Nanobody substitutions at a helix and strand site of GDP-mannose 4,6-dehydratase

A surface made of a helix and a neighbouring strand poses two chemical problems for a binder. The helix has its backbone largely hydrogen-bonded internally and must be recognised through its side chains, whereas an exposed strand also offers backbone groups that need well-aligned partners. The site here, on a segment of GDP-mannose 4,6-dehydratase from Pseudomonadota, combines both and mixes nonpolar residues with charged ones. All structures are computed, and every reported change in binding comes from a model's assessment of the interface, with nothing measured.

Target sequence: MKVALITGITGQDGAYLSKLLLSKGYDVHGLIRRSASADVINSRLVWVGVADKVTLHDGNLTDVTSLMRVLQEVKPDEIYNL

Starting nanobody (VHH): QVQLQESGGGLVQAGGSLRLSCAASGSTDGINLMGWYRQAPGKEREFVAGINRGLIPGYADSVKGRFTISRDNAKNTVYLQMNSLKPEDTAVYYCAVYIFIPLSPNAYRLGRKDYWGQGTQVTVSS

Computed backbone of the complex, before any changes:
Amino acid sequence: MKVALITGITGQDGAYLSKLLLSKGYDVHGLIRRSASADVINSRLVWVGVADKVTLHDGNLTDVTSLMRVLQEVKPDEIYNL
Amino acid sequence: QVQLQESGGGLVQAGGSLRLSCAASGSTDGINLMGWYRQAPGKEREFVAGINRGLIPGYADSVKGRFTISRDNAKNTVYLQMNSLKPEDTAVYYCAVYIFIPLSPNAYRLGRKDYWGQGTQVTVSS
Repeated sequence: MKVALITGITGQDGAYLSKLLLSKGYDVHGLIRRSASADVINSRLVWVGVADKVTLHDGNLTDVTSLMRVLQEVKPDEIYNL
Repeated sequence: QVQLQESGGGLVQAGGSLRLSCAASGSTDGINLMGWYRQAPGKEREFVAGINRGLIPGYADSVKGRFTISRDNAKNTVYLQMNSLKPEDTAVYYCAVYIFIPLSPNAYRLGRKDYWGQGTQVTVSS
């Protein structure tokens, strides 16, 4: 099973990419900034039907600390920067 | 394959300093992140410090202000200057790298999931 880590999952493209990768049997994880509203993120993921199928982590690609913690935990095969 | 060669560990008294080094060799193209994790007896391995290709560092809260990470991109070498050492810093310190292989402008494959050194023991006595 391949593992994907998606930055920018709060956008429409992120929600649809999550649905696509889940349909391909991926374990899907997202990076979200701590300041992002959980209601906004959940609304887009809920509308696409994947909110309960993805795992969200605090961080972003420019924050080295959060990124390296998430990489150790998730061990993704692929990273998508949206 | 990437090989990691760690050095600089040892025994030091509290308040002292050590400098760790880790040189990466082999297929080093694409090294994006370099850094250090540590594991104390009976604990999980934890992030200590990391640095990206643009030389932007990141630190765990427990080491901020005491440890400084630096990187020489030409030598593919990362350094950890550890000052004001405490007994709580006692652990095996592991060098780690992450290789990002571009698939497209917005997607990467991670090269190997776990590029780790053999570890170097740091022991801080009271």

Numbering runs sequentially along each chain and follows no antibody scheme. In the starting model, binder L33, Y37, F47, N52 and Y98 cover the target helix bearing V64, T65, L67, M68, L71 and Q72. Binder F100 lies against target L71 and I79. Further along CDR3, binder N106, Y108 and L110 pair through their backbones with target N81, I79 and D77, respectively. All substitutions are in the binder, and each mutant is compared with the template, the best design up to that point.

(1) Y98→K + F100→W greatly reduces predicted binding. In the template, these CDR3 rings cover target M68, L71 and I79, and the mutant cannot be reliably placed on the target. A charged lysine is a poor chemical match for that nonpolar patch, and tryptophan may be too large, but their effects cannot be separated. The starting design remains the template.

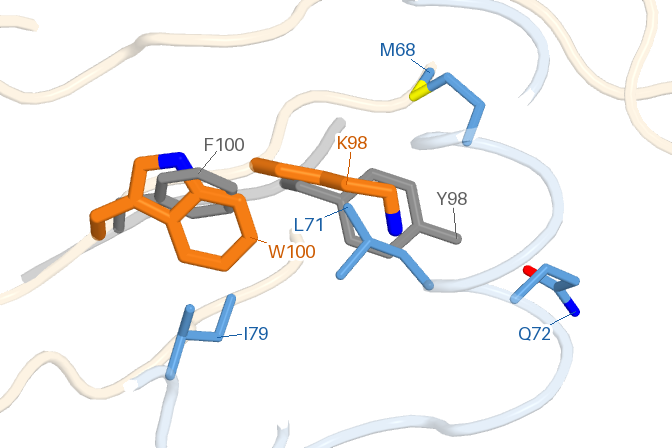
Y98→K + F100→W near target M68, L71, Q72 and I79, with old side chains gray, new ones orange and target residues blue. These views use one predicted model apiece and draw its polar contacts as dashes; a bond that most other predictions lack is treated as absent in the text.

(2) D29→S + G30→N + F100→L is predicted to be severely damaging. The two CDR1 positions have no persistent target contact before or after. L100 only grazes target I79 and gives up the contact F100 makes with target L71, while binder R45 loses its backbone hydrogen bond to target Q72. The smaller side chain at 100 is the likeliest cause, since it no longer spans helix and strand.

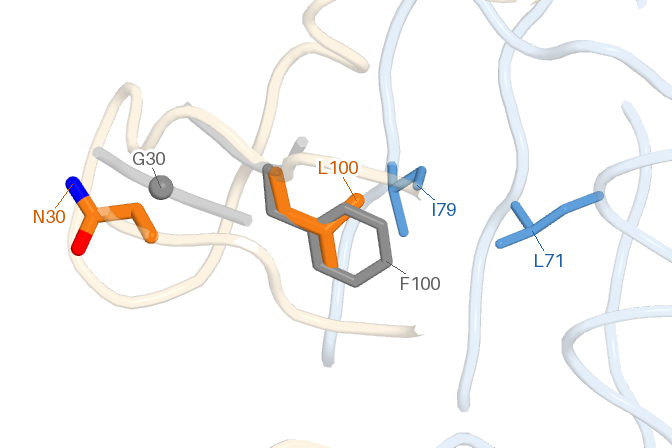
F100→L and G30→N, with target L71 and I79.

(3) With P57→H, predicted affinity is lower. Both proline and histidine at this CDR2 position merely brush target V64, so the contacts do not explain the loss. Proline restricts the backbone and may help maintain the shape of the loop.

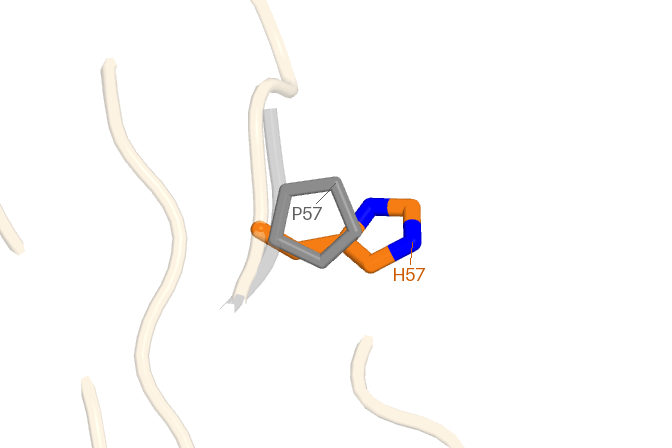
P57→H, with no target residue near enough to be drawn.

(4) Predicted binding is sharply reduced by G50→R + G58→L + L110→E, and no dependable complex emerges. In the template, the two CDR2 glycines lie lightly against target V64, T65 and M68, where long side chains may not fit. Glutamate at 110 also replaces a leucine resting on target P76 and I79 and brings negative charge near target D77. Any of the three could be responsible.

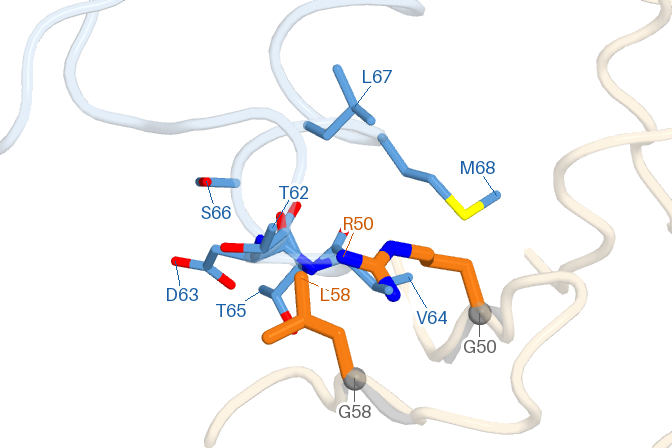
G50→R and G58→L laid onto the template's pose, with target T62 through M68.

(5) R112→Y improves predicted binding. Neither residue at this CDR3 position contacts the target consistently, and the only other change is that binder L110 loses its contact with target I79. The contacts therefore offer no explanation, although exchanging a charge for a ring could alter the loop's preferred conformation. This mutant becomes the template.

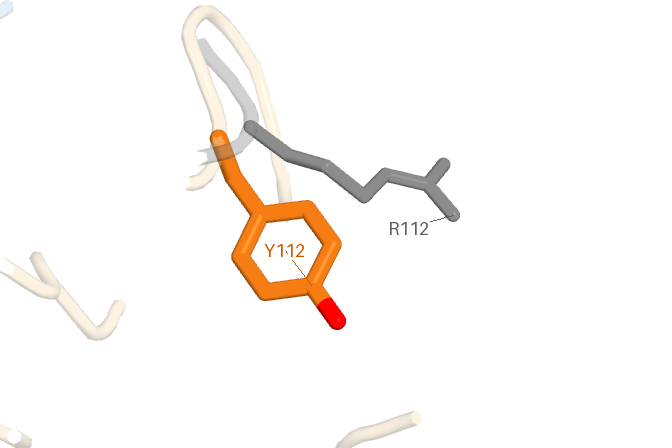
R112→Y, with no target residue within drawing range.

(6) I56→S is predicted to be tolerated. Isoleucine and serine both make only marginal contact with target V64, which suggests that this CDR2 position needs little nonpolar bulk. The backbone hydrogen bond from binder R45 to target Q72 disappears without evident cost. The template keeps I56.

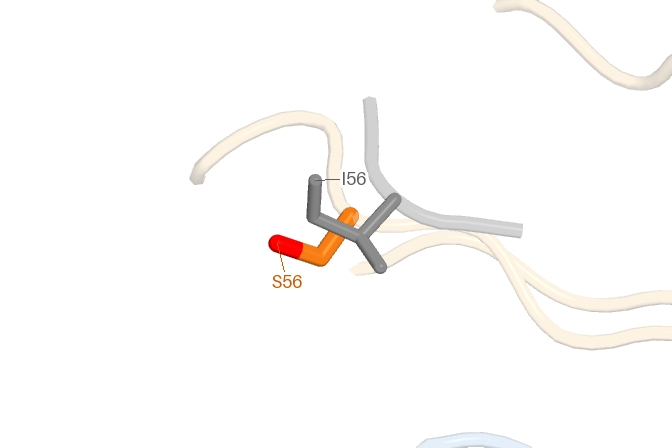
I56→S, with no target residue close enough to appear.

(7) Predicted affinity is higher with L110→F + G111→I, which becomes the new template. L110 rests on target P76 and pairs with the backbone of target D77, whereas F110 pairs with target I79. I111 just reaches target D77, which the glycine does not consistently contact. CDR3 has in effect slid two residues along the strand: binder Y108 now pairs with target N81 and lies against target Y80, and binder R109 forms a salt bridge with target E78. Binder Y112 occupies the vacated place, pairing with target D77 and covering target L71, P76 and I79.

The new register plausibly outweighs the framework contacts lost, namely the hydrogen bonds of binder Y37 and R45 to target M68 and Q72 and the contact of binder F47 with target R69. Neither substitution can be credited alone.

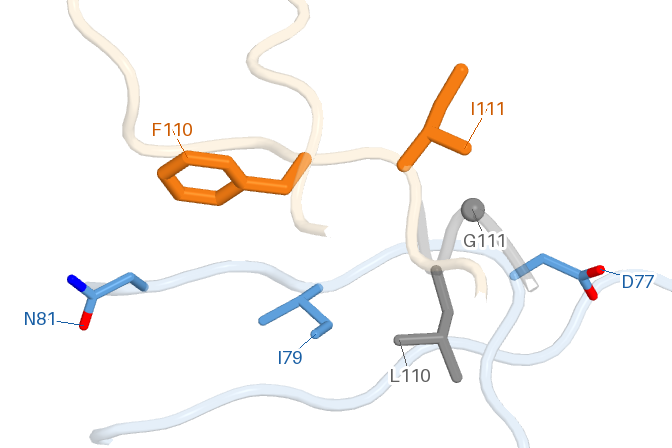
L110→F + G111→I, with the old binder laid onto the new pose and target D77, I79 and N81 drawn.

(8) Y108→R + Y112→L leaves predicted binding unchanged. R108 keeps the backbone pairing with target N81 but gives up the ring contact with target Y80. L112 still covers target P76 and I79 and pairs with target D77, though it falls short of target L71. Binder Y37 and F47 regain their lost contacts, which may compensate. The backbone pairing seems to matter more than either ring, and the template is retained.

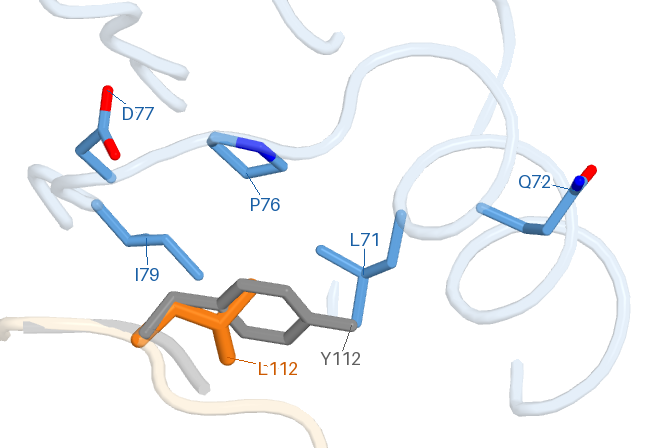
Y112→L, with target L71, Q72, P76, D77 and I79.

(9) D114→L is predicted to be damaging. The CDR3 aspartate hydrogen-bonds to target Q72, while leucine has no polar side-chain atoms and scarcely reaches it. Binder F100 also loses target I79, and binder Y112 loses both target L71 and its pairing with target D77. Binder Y37 recovers its hydrogen bond to target M68, but the wider losses suggest that D114 helps hold CDR3 in position.

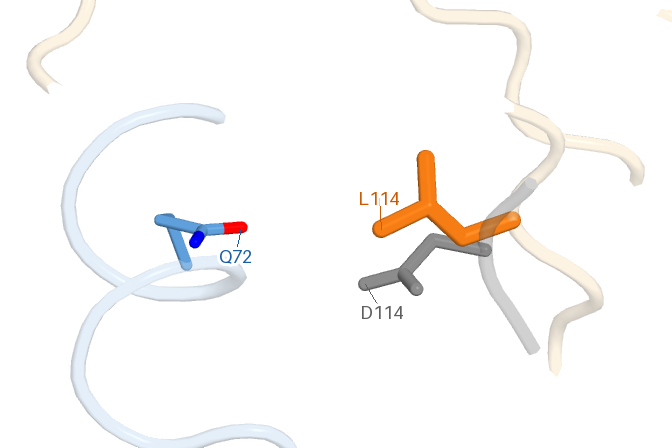
D114→L beside target Q72.

(10) For G58→N + R109→Q + F110→W, predicted affinity is much lower, despite several new contacts. N58 hydrogen-bonds to target D63 and presses on target V64 and T65, which glycine only skims. W110 keeps its pairing with target I79 and adds side-chain contact there, and binder Y37 regains its hydrogen bond. Q109 retains the interactions with target Y80, but the salt bridge to target E78 becomes a neutral hydrogen bond, and binder Y112 no longer pairs with target D77. These losses, or crowding at 58, may outweigh the additions.

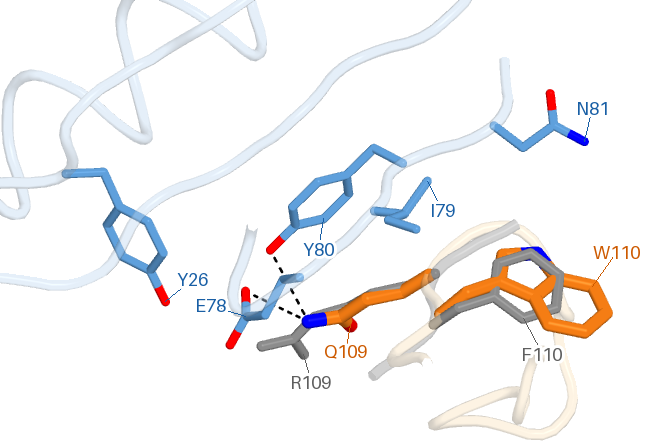
R109→Q and F110→W, with target Y26 and E78 through N81.

(11) G58→Q + R109→K + Y112→H greatly reduces predicted binding, leaving the position of the binder uncertain. Lysine preserves the charge facing target E78 but lacks arginine's flat, multiply hydrogen-bonding group, which also suits target Y80. Histidine is more polar than tyrosine or leucine for the patch at target P76 and I79, and glutamine adds bulk beside target V64 and T65. The individual contributions are unresolved.

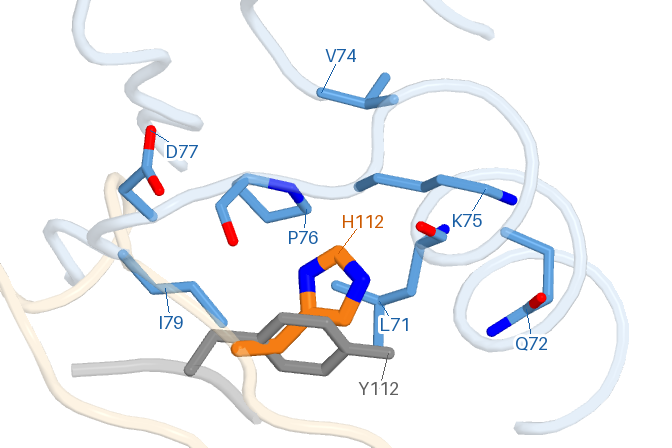
Y112→H laid onto the template's pose, with target L71, Q72, V74 through D77, and I79.

(12) G35→Y + Y108→L + F110→L is predicted to be highly damaging, and the model finds no reliable arrangement. In the template, G35 of CDR1 sits just against target M68, so a tyrosine there could obstruct the helix. The leucines replace rings at the positions paired with target N81 and I79. They could in principle keep those backbone bonds, which makes crowding at 35 a reasonable but unproven explanation.

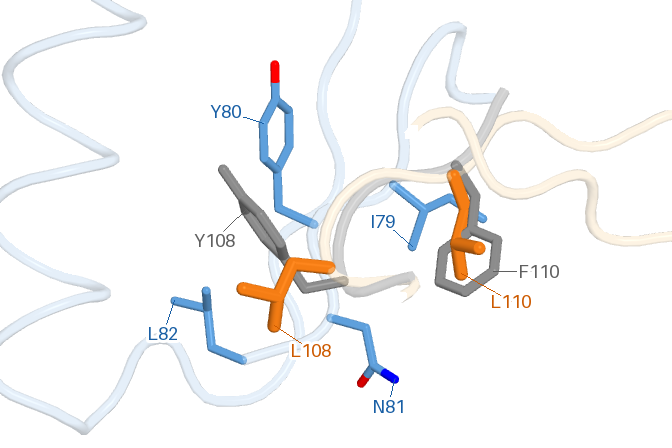
Y108→L and F110→L, with target I79, Y80, N81 and L82.

(13) Predicted binding falls steeply with G50→K + Y108→K, again without a well-defined complex. Lysine removes the ring that binder 108 lays against target Y80, but the similarly charged arginine is tolerated there in mutant 8. Suspicion thus falls more on position 50, where a long, charged side chain replaces a glycine close to target V64 and M68.

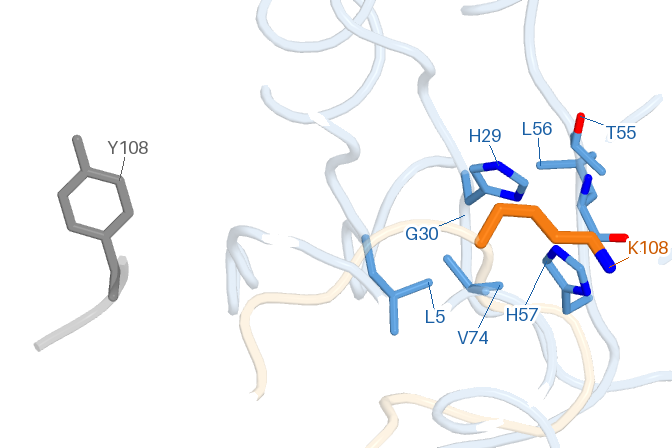
Y108→K laid onto the template's pose, with target L5, H29, G30, T55, L56, H57 and V74.

(14) I56→Y + F100→Y + R109→Y gives much lower predicted affinity. Y56, like isoleucine, hardly engages target V64. Y100 only skims target L67 and I79, in place of firm contact with target L71 and I79, perhaps because its hydroxyl suits this nonpolar spot poorly. Y109 lies against target E78 and Y80 and hydrogen-bonds to E78, but cannot form the salt bridge. Binder Y108 also loses target Y80, and the restored contacts of binder Y37 and F47 do not make up the difference.

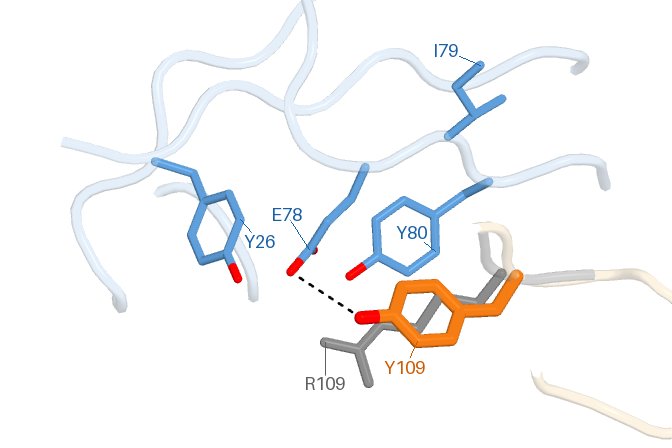
R109→Y, with target Y26, E78, I79 and Y80.

(15) G30→N + L33→I + A107→G is predicted to be advantageous and is adopted as the template. I33 in CDR1 keeps the contacts of leucine with target L67 and M68 but drops target V64, and binder Y37 loses contact with target Q72. Positions 30 and 107 have no lasting target contact in either form. The contacts do not account for the gain, which may arise from loop conformation and cannot be assigned to one substitution.

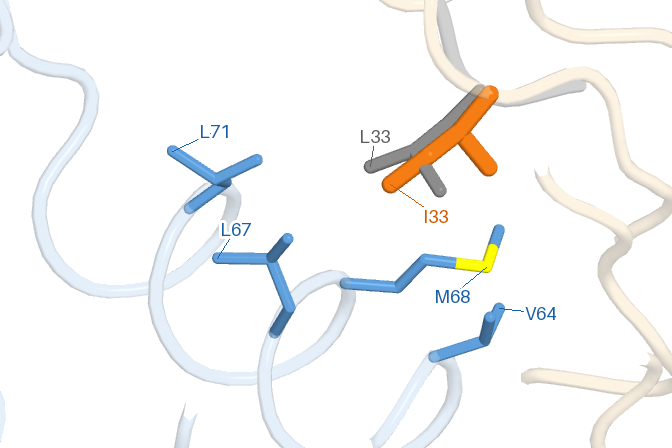
L33→I, with target V64, L67, M68 and L71.

(16) With G50→I + I56→V + R109→W, predicted binding is strongly reduced, and the binder has no reliable placement. Valine is a small change at a position only lightly in contact with target T62 and V64. Tryptophan removes the charge needed for the salt bridge to target E78, and isoleucine fills the space at 50 beside target V64 and M68. Since both charged and nonpolar replacements at 50 accompany large losses, size may be the difficulty there.

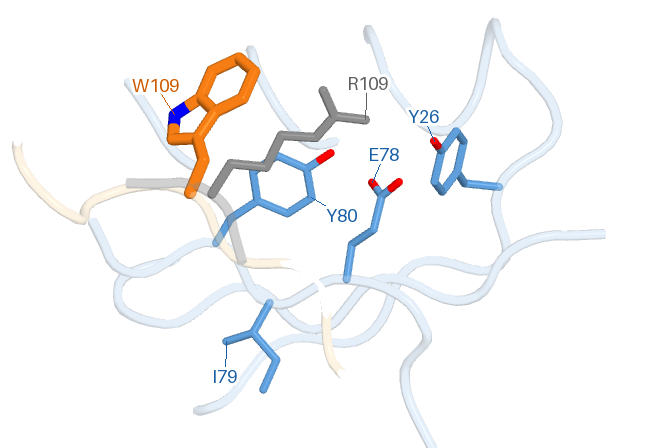
R109→W, with target Y26, E78, I79 and Y80.

The best design overall is mutant 15, which carries G30→N + L33→I + A107→G + L110→F + G111→I + R112→Y. Its predicted binding is greatly improved over the start, and its interface is modelled with confidence.

Final nanobody: QVQLQESGGGLVQAGGSLRLSCAASGSTDNINIMGWYRQAPGKEREFVAGINRGLIPGYADSVKGRFTISRDNAKNTVYLQMNSLKPEDTAVYYCAVYIFIPLSPNGYRFIYKDYWGQGTQVTVSS

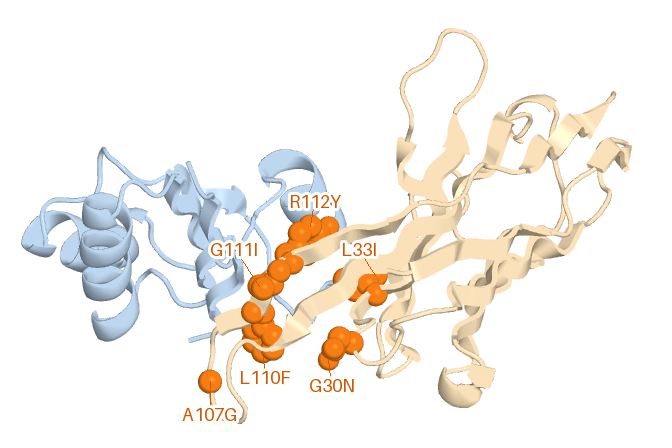
The whole final complex, with the target pale blue, the binder pale orange and side chains that differ from the start as orange spheres.

The predictions favor a binder that covers the target helix with mostly nonpolar side chains while pairing with the adjacent strand. Binder I33, Y37, F47 and Y98 surround target M68, N52 meets target V64, and F100 bridges target L71 and I79. Target Q72 takes hydrogen bonds from binder Y98, Y112 and D114 and lies against binder W116, with aspartate preferred over leucine at 114. Along the strand, the favored register pairs binder 108, 110 and 112 with target N81, I79 and D77. Arginine at 109 suits target E78 and Y80, position 112 accepts tyrosine or leucine against target P76 and I79, and there is some latitude at 56 and 108.

The predictions argue against replacing binder P57 with histidine or D114 with leucine. They also disfavor replacing F100 or R109 and enlarging the glycines at 35, 50 and 58, although this evidence comes only from combined substitutions. Extra contacts appear to be of little value when they come at the expense of the strand pairing or the salt bridge.